The target is a SUN domain-containing protein from Meloidogyne.

Target sequence: MEKVHKLLKKELRIFEADHTGMPDYALESSGGSLLSTRCPVQYNERSRTQKLFGIPLWFASYSPRTVIQRKGYGASAGECWAFYGGHGFLTIGLSDRINVTAVSYEHLPIELSPDGHISTAPKNFLVWSYQDIDDIYSRKLLGNFTFDAYGDPLQIFYVQRLTNIIELETLTNWGSYVTCLYRFRVHGHALKTLPQFSEESEQSNLSFSNIQAKSDERG

Starting minibinder sequence: GSEEVLKFLKENKKEIEKKAEEALKEKYKEDATVELDADNPQNVTVIIGGEEKEFSAAMWPEGDYIVFRLIDMKEPEEFVVIKFPKKKSN

Here is the predicted structure of the unmutated complex.
């Protein structure tokens, strides 16, 4: 009983701490910023007004900034950045230059989906770093991952890179004509907290889904 | 944005394909065929050594250039990037 109560309190504290228990260096209110969606081809070809006649996704007019914004108890269905197809980009300036140790993606829980489906979730995606957003040769692949639509709504993907620029590139989704991104987070440690890093990384970085551990090594 | 990239793709499709084939041939040491879709720069067919390979393509403007990027979905760390000037004078 005592050990169960202690575990429950710990899990509730983690949930109250932005669901991850970790600072989010991409968070706009904390100094993160949207630098680019790069996807003028993807975004413009599949504009809400031209490509989505018949079902007016036009009314879900959230900007890409919503993906790096915290919403109170989480997003409601449709509170996402929607783009046509599976291929999109989100290039983010972090609030600080940090040792990035993980990214996380959180989608709408399937229980909250009016259709009972989350086919708009990203599936295969890449995480990149840049030293200079205007120099594609400064970019480095940190990982090639899959968001598991059948897993937890929030999934953590481990990387390692000292940077202040992270790019999410989605490649596919779970079978929709539209991809709908809800929340993307970037986790790590500022250099001035480095002495504390080793103990924390052993505990927090071992929090896990099966798919993610294997993908993380390739990042 | 996307109208600019689509116009560039339609006007330069053969040159883009040729440059991409040359880059892939150098990288893989085998003959390469790249076929782009003039209406969708993300839609690409890549054949290396007679076998179709899974690649992802993207195009976007960057300053005075259009960037074309290919990645092998099995080895995305090793990507091919080619920069094309947006316009030669007419």
């Amino acid at each position: 009983m005592e050990k169960v109560h202690k575990l429950l309190k710990k899990e509730l504290r983690i949930f109250e701490a932005d669901h991850t228990g970790m600072p989010d260096y991409a968070l706009e209110s904390s100094g993160g910023s949207l630098l680019s969606t790069r996807c003028p081809v993807q975004y413009n070809e599949r504009s809400r007004t031209q490509k989505l006649f018949g079902i007016p996704l036009w009314f879900a007019s959230y900007s890409p900034r919503t993906v790096i914004q915290r919403k109170g108890y989480g997003a409601s269905a449709g509170e996402c950045w929607a783009f046509y197809g599976g291929h999109g980009f989100l290039t983010i300036g972090l609030s600080d230059r940090i040792n990035v140790t993980a990214v996380s993606y959180e989608h709408l829980p399937i229980e909250l989906s009016p259709d009972g489906h989350i086919s708009t979730a990203p599936k295969n995606f890449l995480v990149w770093s840049y030293q200079d957003i205007d120099d594609i040769y400064s970019r480095k692949l940190l990982g090639n991952f899959t968001f598991d639509a059948y897993g937890d709504p929030l999934q953590i993907f481990y990387v390692q890179r000292l940077t202040n620029i992270i790019e999410l590139e989605t490649l596919t989704n779970w079978g929709s004509y539209v991809t709908c991104l809800y929340r993307f987070r970037v986790h790590g440690h500022a250099l001035k907290t480095l002495p504390q890093f080793s103990e924390e990384s052993e505990q927090s970085n071992l929090s896990f889904s099966n798919i993610q551990a294997k993908s993380d090594e390739r990042g | 944005g996307s109208e600019e990239v689509l116009k560039f793709l339609k006007e330069n499709k053969k040159e883009i394909e040729k440059k991409a084939e040359e880059a892939l041939k150098e990288k893989y040491k085998e003959d390469a065929t790249v076929e782009l879709d003039a209406d969708n720069p993300q839609n690409v067919t890549v054949i290396i050594g007679g076998e179709e390979k899974e690649f992802s393509a993207a195009m976007w403007p960057e300053g005075d250039y259009i960037v074309f990027r290919l990645i092998d979905m099995k080895e995305p760390e090793e990507f091919v990037v080619i920069k094309f000037p947006k316009k030669k004078s007419n």

Every structure and binding outcome described here was computed, and none was measured.

## Mutant 1: V81L

V81L had essentially no effect on predicted binding. On binder strand 5, valine lay against target I136, and the longer leucine also reached Y137. The pose shifted, however, and binder M73 left target L171, perhaps cancelling the gain. The starting design remained the parent sequence.

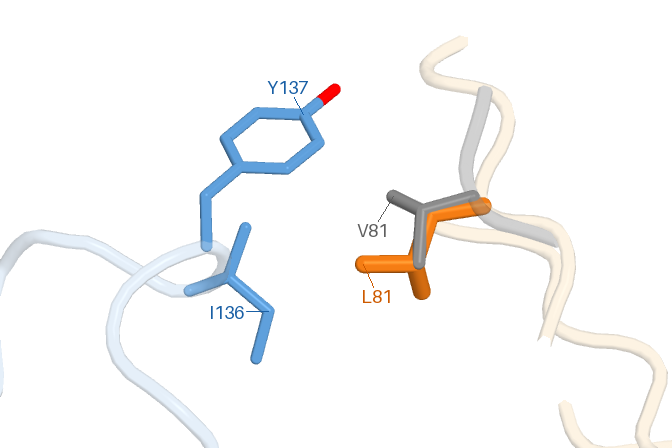
V81L beside target I136 and Y137, with the old side chain gray, the new one orange and target residues blue. These views use one predicted model apiece and draw its polar contacts as dashes; the text counts only contacts that most of the models share.

## Mutant 2: G1S

Predicted affinity for the G1S mutant stayed about the same. The binder's N-terminal glycine had no stable partner, and serine only grazed target C39. The mutation was not kept.

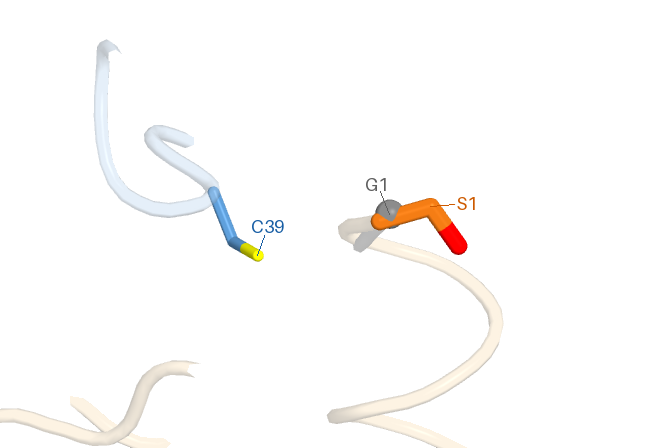
G1S near target C39, with the old binder laid onto the new pose.

## Mutant 3: N40D, R69Y, F79W

Together, N40D, R69Y and F79W were highly detrimental to predicted binding. In the parent sequence, loop residue N40 made no lasting target contact, R69 on strand 4 formed a salt bridge with target E169, and loop residue F79 rested on target W128 and R139. The mutant could not be placed reliably, so no contacts explained the loss. All three mutations were dropped.

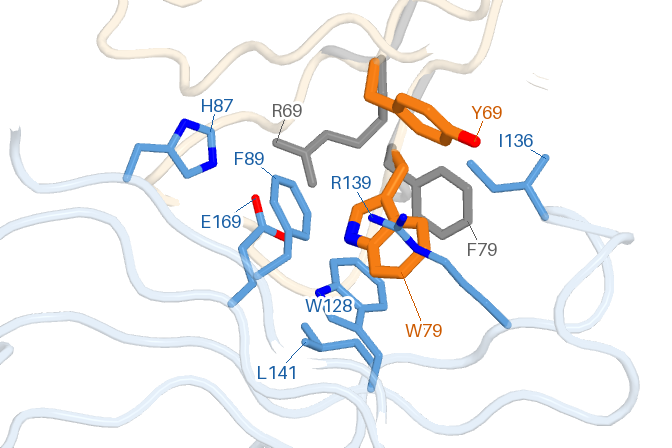
F79W and R69Y, laid onto the parent pose, near target W128, R139 and E169.

## Mutant 4: L6R, R69E, M73L

The effect of L6R, R69E and M73L on modelled binding was strongly positive. Binder R69 had paired with target E169 while sitting near the like charge of target R139. Glutamate reversed this, bridging to target R139 and touching F89, though now close to the target's own E169. On helix 1, R6 reached target V41 where leucine had made no steady contact, and loop residue L73 kept methionine's contact with target L171.

The pose also shifted: binder Q42 gained hydrogen bonds to the backbone of target Y84 and G86, and binder A58 met target H87. Pairing with R139 plausibly helped, but the mutations were not tested separately here. This mutant became the parent sequence.

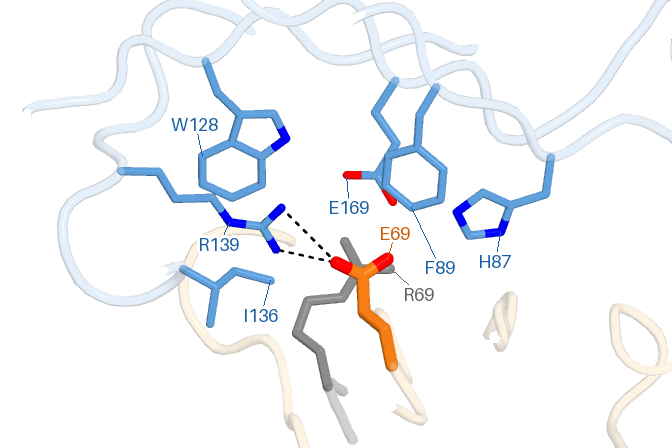
R69E among target residues including F89, R139 and E169.

## Mutant 5: Q42W, A57R, P76A

Q42W, A57R and P76A were predicted to leave the binder holding the target far less tightly. Loop residue Q42 had hydrogen-bonded to the backbone of target Y84, G86 and H87, whereas tryptophan found no stable contact. On strand 3, R57 kept alanine's main-chain hydrogen bond to target H87. Loop residue A76 retained target L126 and N144 but lost proline's contact with L141. Losing the glutamine's bonds probably contributed, and the parent sequence was retained.

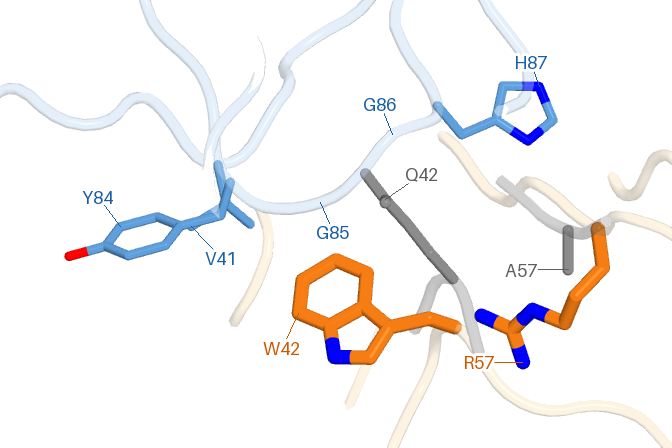
Q42W and A57R beside target V41, Y84, G85, G86 and H87.

## Mutant 6: F79W

Computationally, the binder carrying F79W alone compared favorably with the parent sequence. Both rings lay against target W128 and R139, but tryptophan exchanged Y137 for L141. Elsewhere, binder E62 reached target D134 and D135, while binder Q42 lost its bonds to target Y84 and G86.

The broader indole may cover this aromatic and aliphatic patch better. The result also suggested that mutant 3 had suffered from its other mutations or its different background. F79W joined the parent sequence.

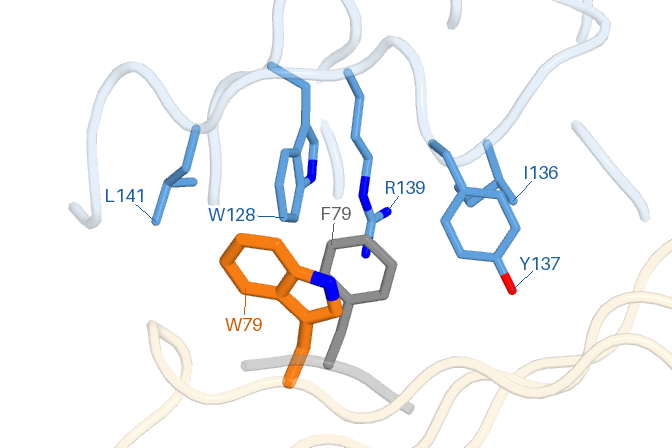
F79W against target W128, Y137, R139 and L141.

## Mutant 7: P61D

P61D made no appreciable difference to predicted binding. The strand 3 proline only brushed target C39, and aspartate had no steady partner. Binder V5 and R6 gained contact with target V41 while binder E62 left target D134 and D135, apparently an even trade. The mutation was not kept.

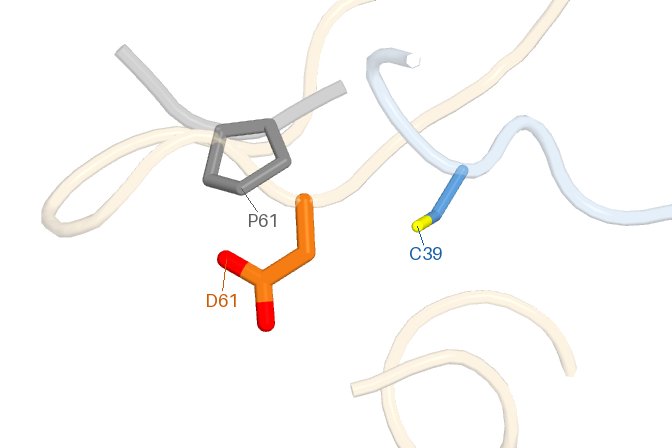
P61D near target C39.

## Mutant 8: W60Y, E69Y, W79F

Predicted affinity for the mutant combining W60Y, E69Y and W79F fell sharply. W60, on strand 3, had nestled against target R38, F89 and I136; tyrosine instead hydrogen-bonded to target H87. The binder adopted a different pose, without the salt bridge to target R139, in which Y69 engaged target P40 and F79 scarcely reached that same residue. Reverting position 79 presumably cost something, but the three effects could not be separated. None was carried forward.

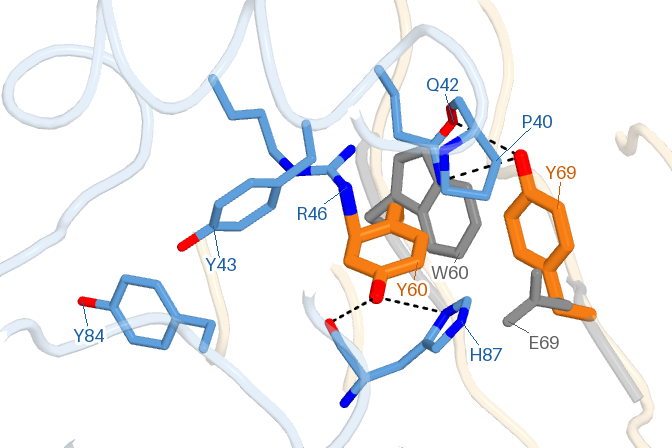
W60Y and E69Y near target P40 and H87, with the old binder laid onto the new pose.

## Mutant 9: I71F, W79I, V81L

For modelled binding, the combination of I71F, W79I and V81L was very harmful. On strand 4, F71 kept target L171 and added H87, while binder L81 stayed on target I136. Isoleucine at 79, however, only skimmed target W128 and R139, and binder A57 lost its hydrogen bond to target H87. Since V81L had been neutral earlier, losing the flat indole was a likely cause, although I71F could not be excluded. The parent sequence stood.

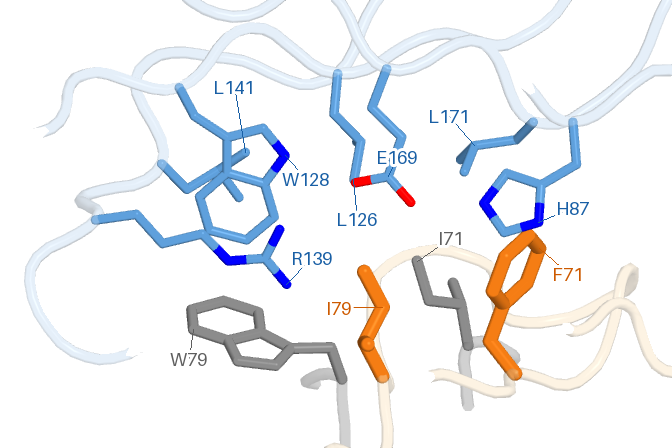
W79I and I71F among target H87, W128, R139, L141 and L171.

## Mutant 10: K83A

The computed effect of K83A on binding was strongly negative. This strand 5 lysine had lain along target I136 and Y137, and alanine reached neither. Binder E62 also lost its hydrogen bond to the backbone of target I136. With no salt bridge involved, lysine's value probably came from its long aliphatic stem. K83 was retained.

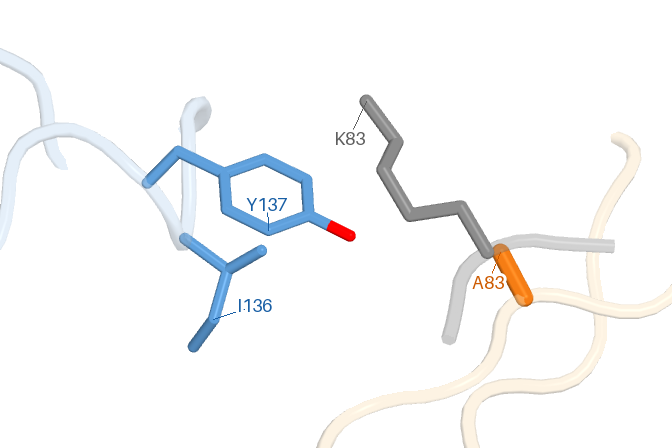
K83A beside target I136 and Y137.

## Mutant 11: E62F

E62F was expected to leave the binder much more loosely bound. On strand 3, glutamate had touched target D134 and D135 and hydrogen-bonded to the backbone of I136. Phenylalanine kept only D134, and binder W79 lost target L141. Removing an acid from beside target D135 might seem attractive, but the hydrogen bond apparently outweighed any repulsion, and a phenyl ring is a poor match for so polar a loop. E62 stayed.

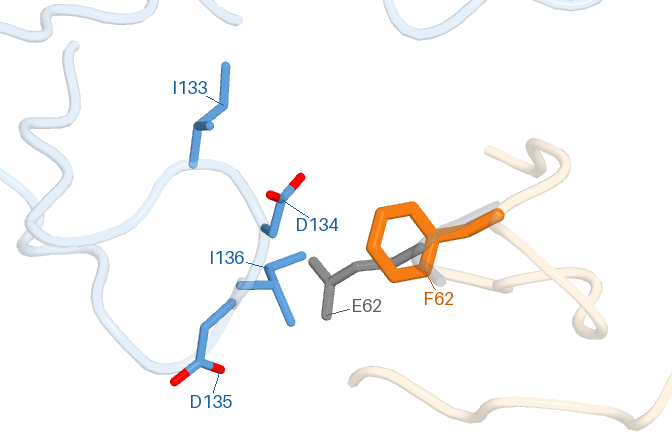
E62F beside target I133, D134, D135 and I136.

## Mutant 12: S2V, A57Y, P76K

In the computed comparison, the binder carrying S2V, A57Y and P76K bound far less favorably than the parent sequence. The local contacts did not explain this. On helix 1, V2 settled on target C39 and V41, where serine had only grazed C39. Binder Y57 preserved the main-chain bond to target H87, and K76 added target N124 and N144 to proline's L126 and L171. Elsewhere, binder Q42 lost its hold on target H87, which may have mattered more. The mutations were discarded.

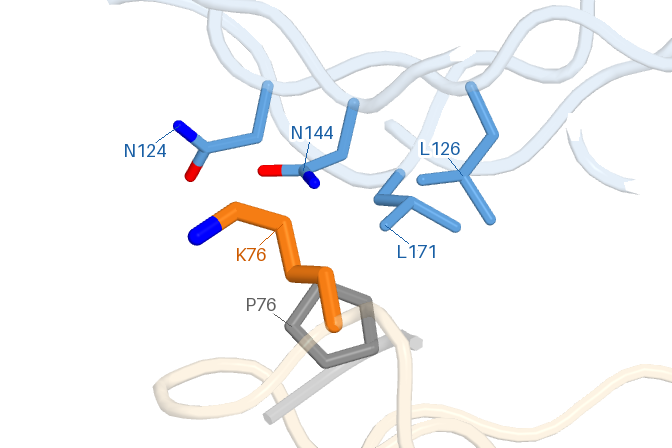
P76K among target N124, L126, N144 and L171.

## Mutant 13: Q42A

Q42A weakened predicted binding. Glutamine had leaned on target H87 and hydrogen-bonded to its backbone; alanine did neither, and binder E62 also lost its bond to target I136. As the tryptophan in mutant 5 had also failed to engage, this site seemed to need a flexible polar side chain more than bulk. Q42 was kept.

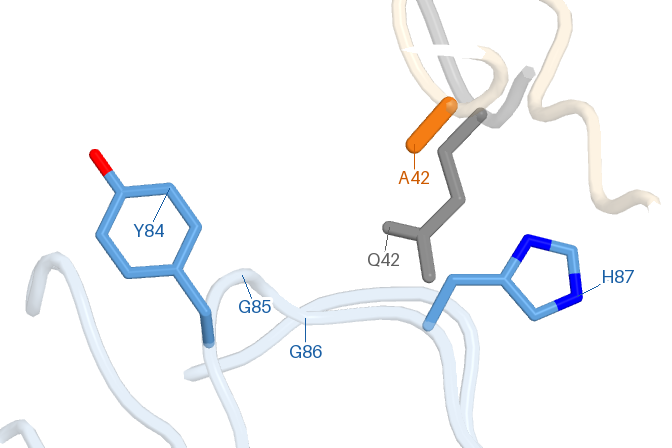
Q42A beside target Y84, G85, G86 and H87.

## Mutant 14: E69I

Predicted affinity for the E69I mutant dropped steeply. Isoleucine could not form the salt bridge to target R139, and the binder took a different pose in which I69 merely brushed target H87. This single mutation supported the inference that the charge pair anchored the binder, despite the nearby acid of target E169. The glutamate was retained.

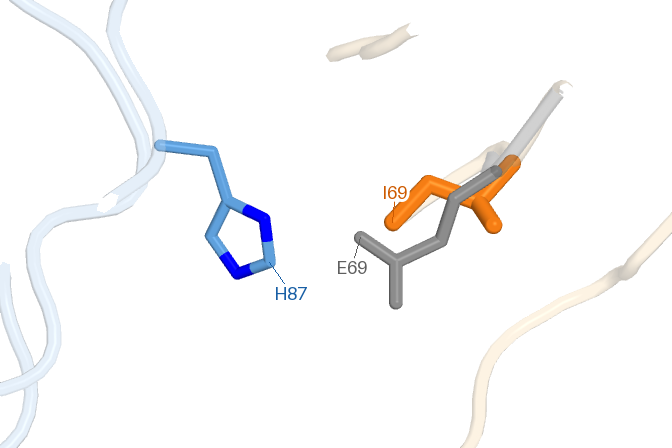
E69I near target H87, with the old binder laid onto the new pose.

## Mutant 15: K83R

For predicted binding, K83R was about neutral. Arginine lay against target I136 and Y137 as lysine had, consistent with a need for side-chain length that alanine could not meet. The parent sequence was unchanged.

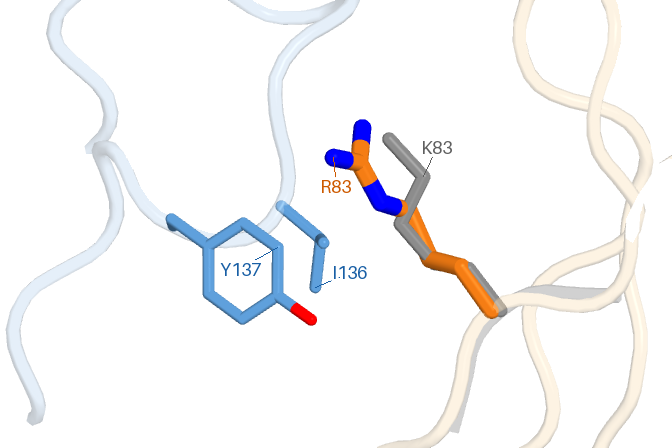
K83R beside target I136 and Y137.

## The final design

The best design was mutant 6, carrying L6R, R69E, M73L and F79W. It was predicted to bind far better than the starting design, with a confidently modelled interface.

Final sequence: GSEEVRKFLKENKKEIEKKAEEALKEKYKEDATVELDADNPQNVTVIIGGEEKEFSAAMWPEGDYIVFELIDLKEPEEWVVIKFPKKKSN

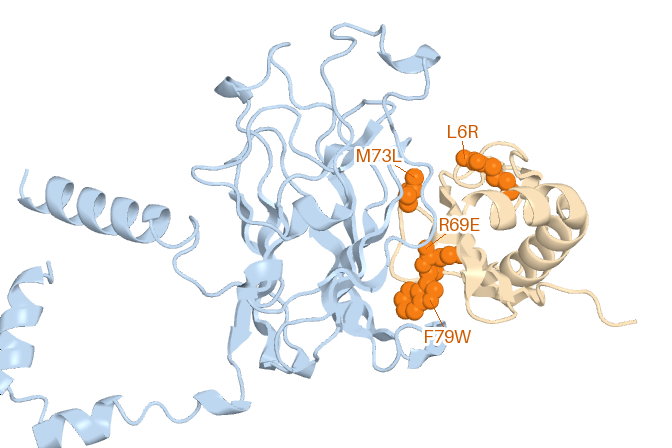
The final complex, with the target pale blue, the binder pale orange and side chains that differ from the start as orange spheres.

## What this target wants from a binder

The predictions favored glutamate at binder position 69, paired with target R139, and tryptophan at 79, spread over target W128, R139 and L141. They also favored a long side chain at 83, lysine or arginine, along target I136 and Y137, and polar side chains that bond to the target's backbone: Q42 to target H87, and E62 to target I136. Binder W60 on target R38, F89 and I136, and binder I71 and L73 on target L171, supplied further hydrophobic contact, though none was tested alone.

The predictions argued against trimming binder positions 42 or 83 to alanine, and against hydrophobic replacements for the glutamates at 62 and 69, even though both sat near target acids. The mutations tried singly at positions 1, 61 and 81 offered little, and added contacts alone did not ensure better predicted binding.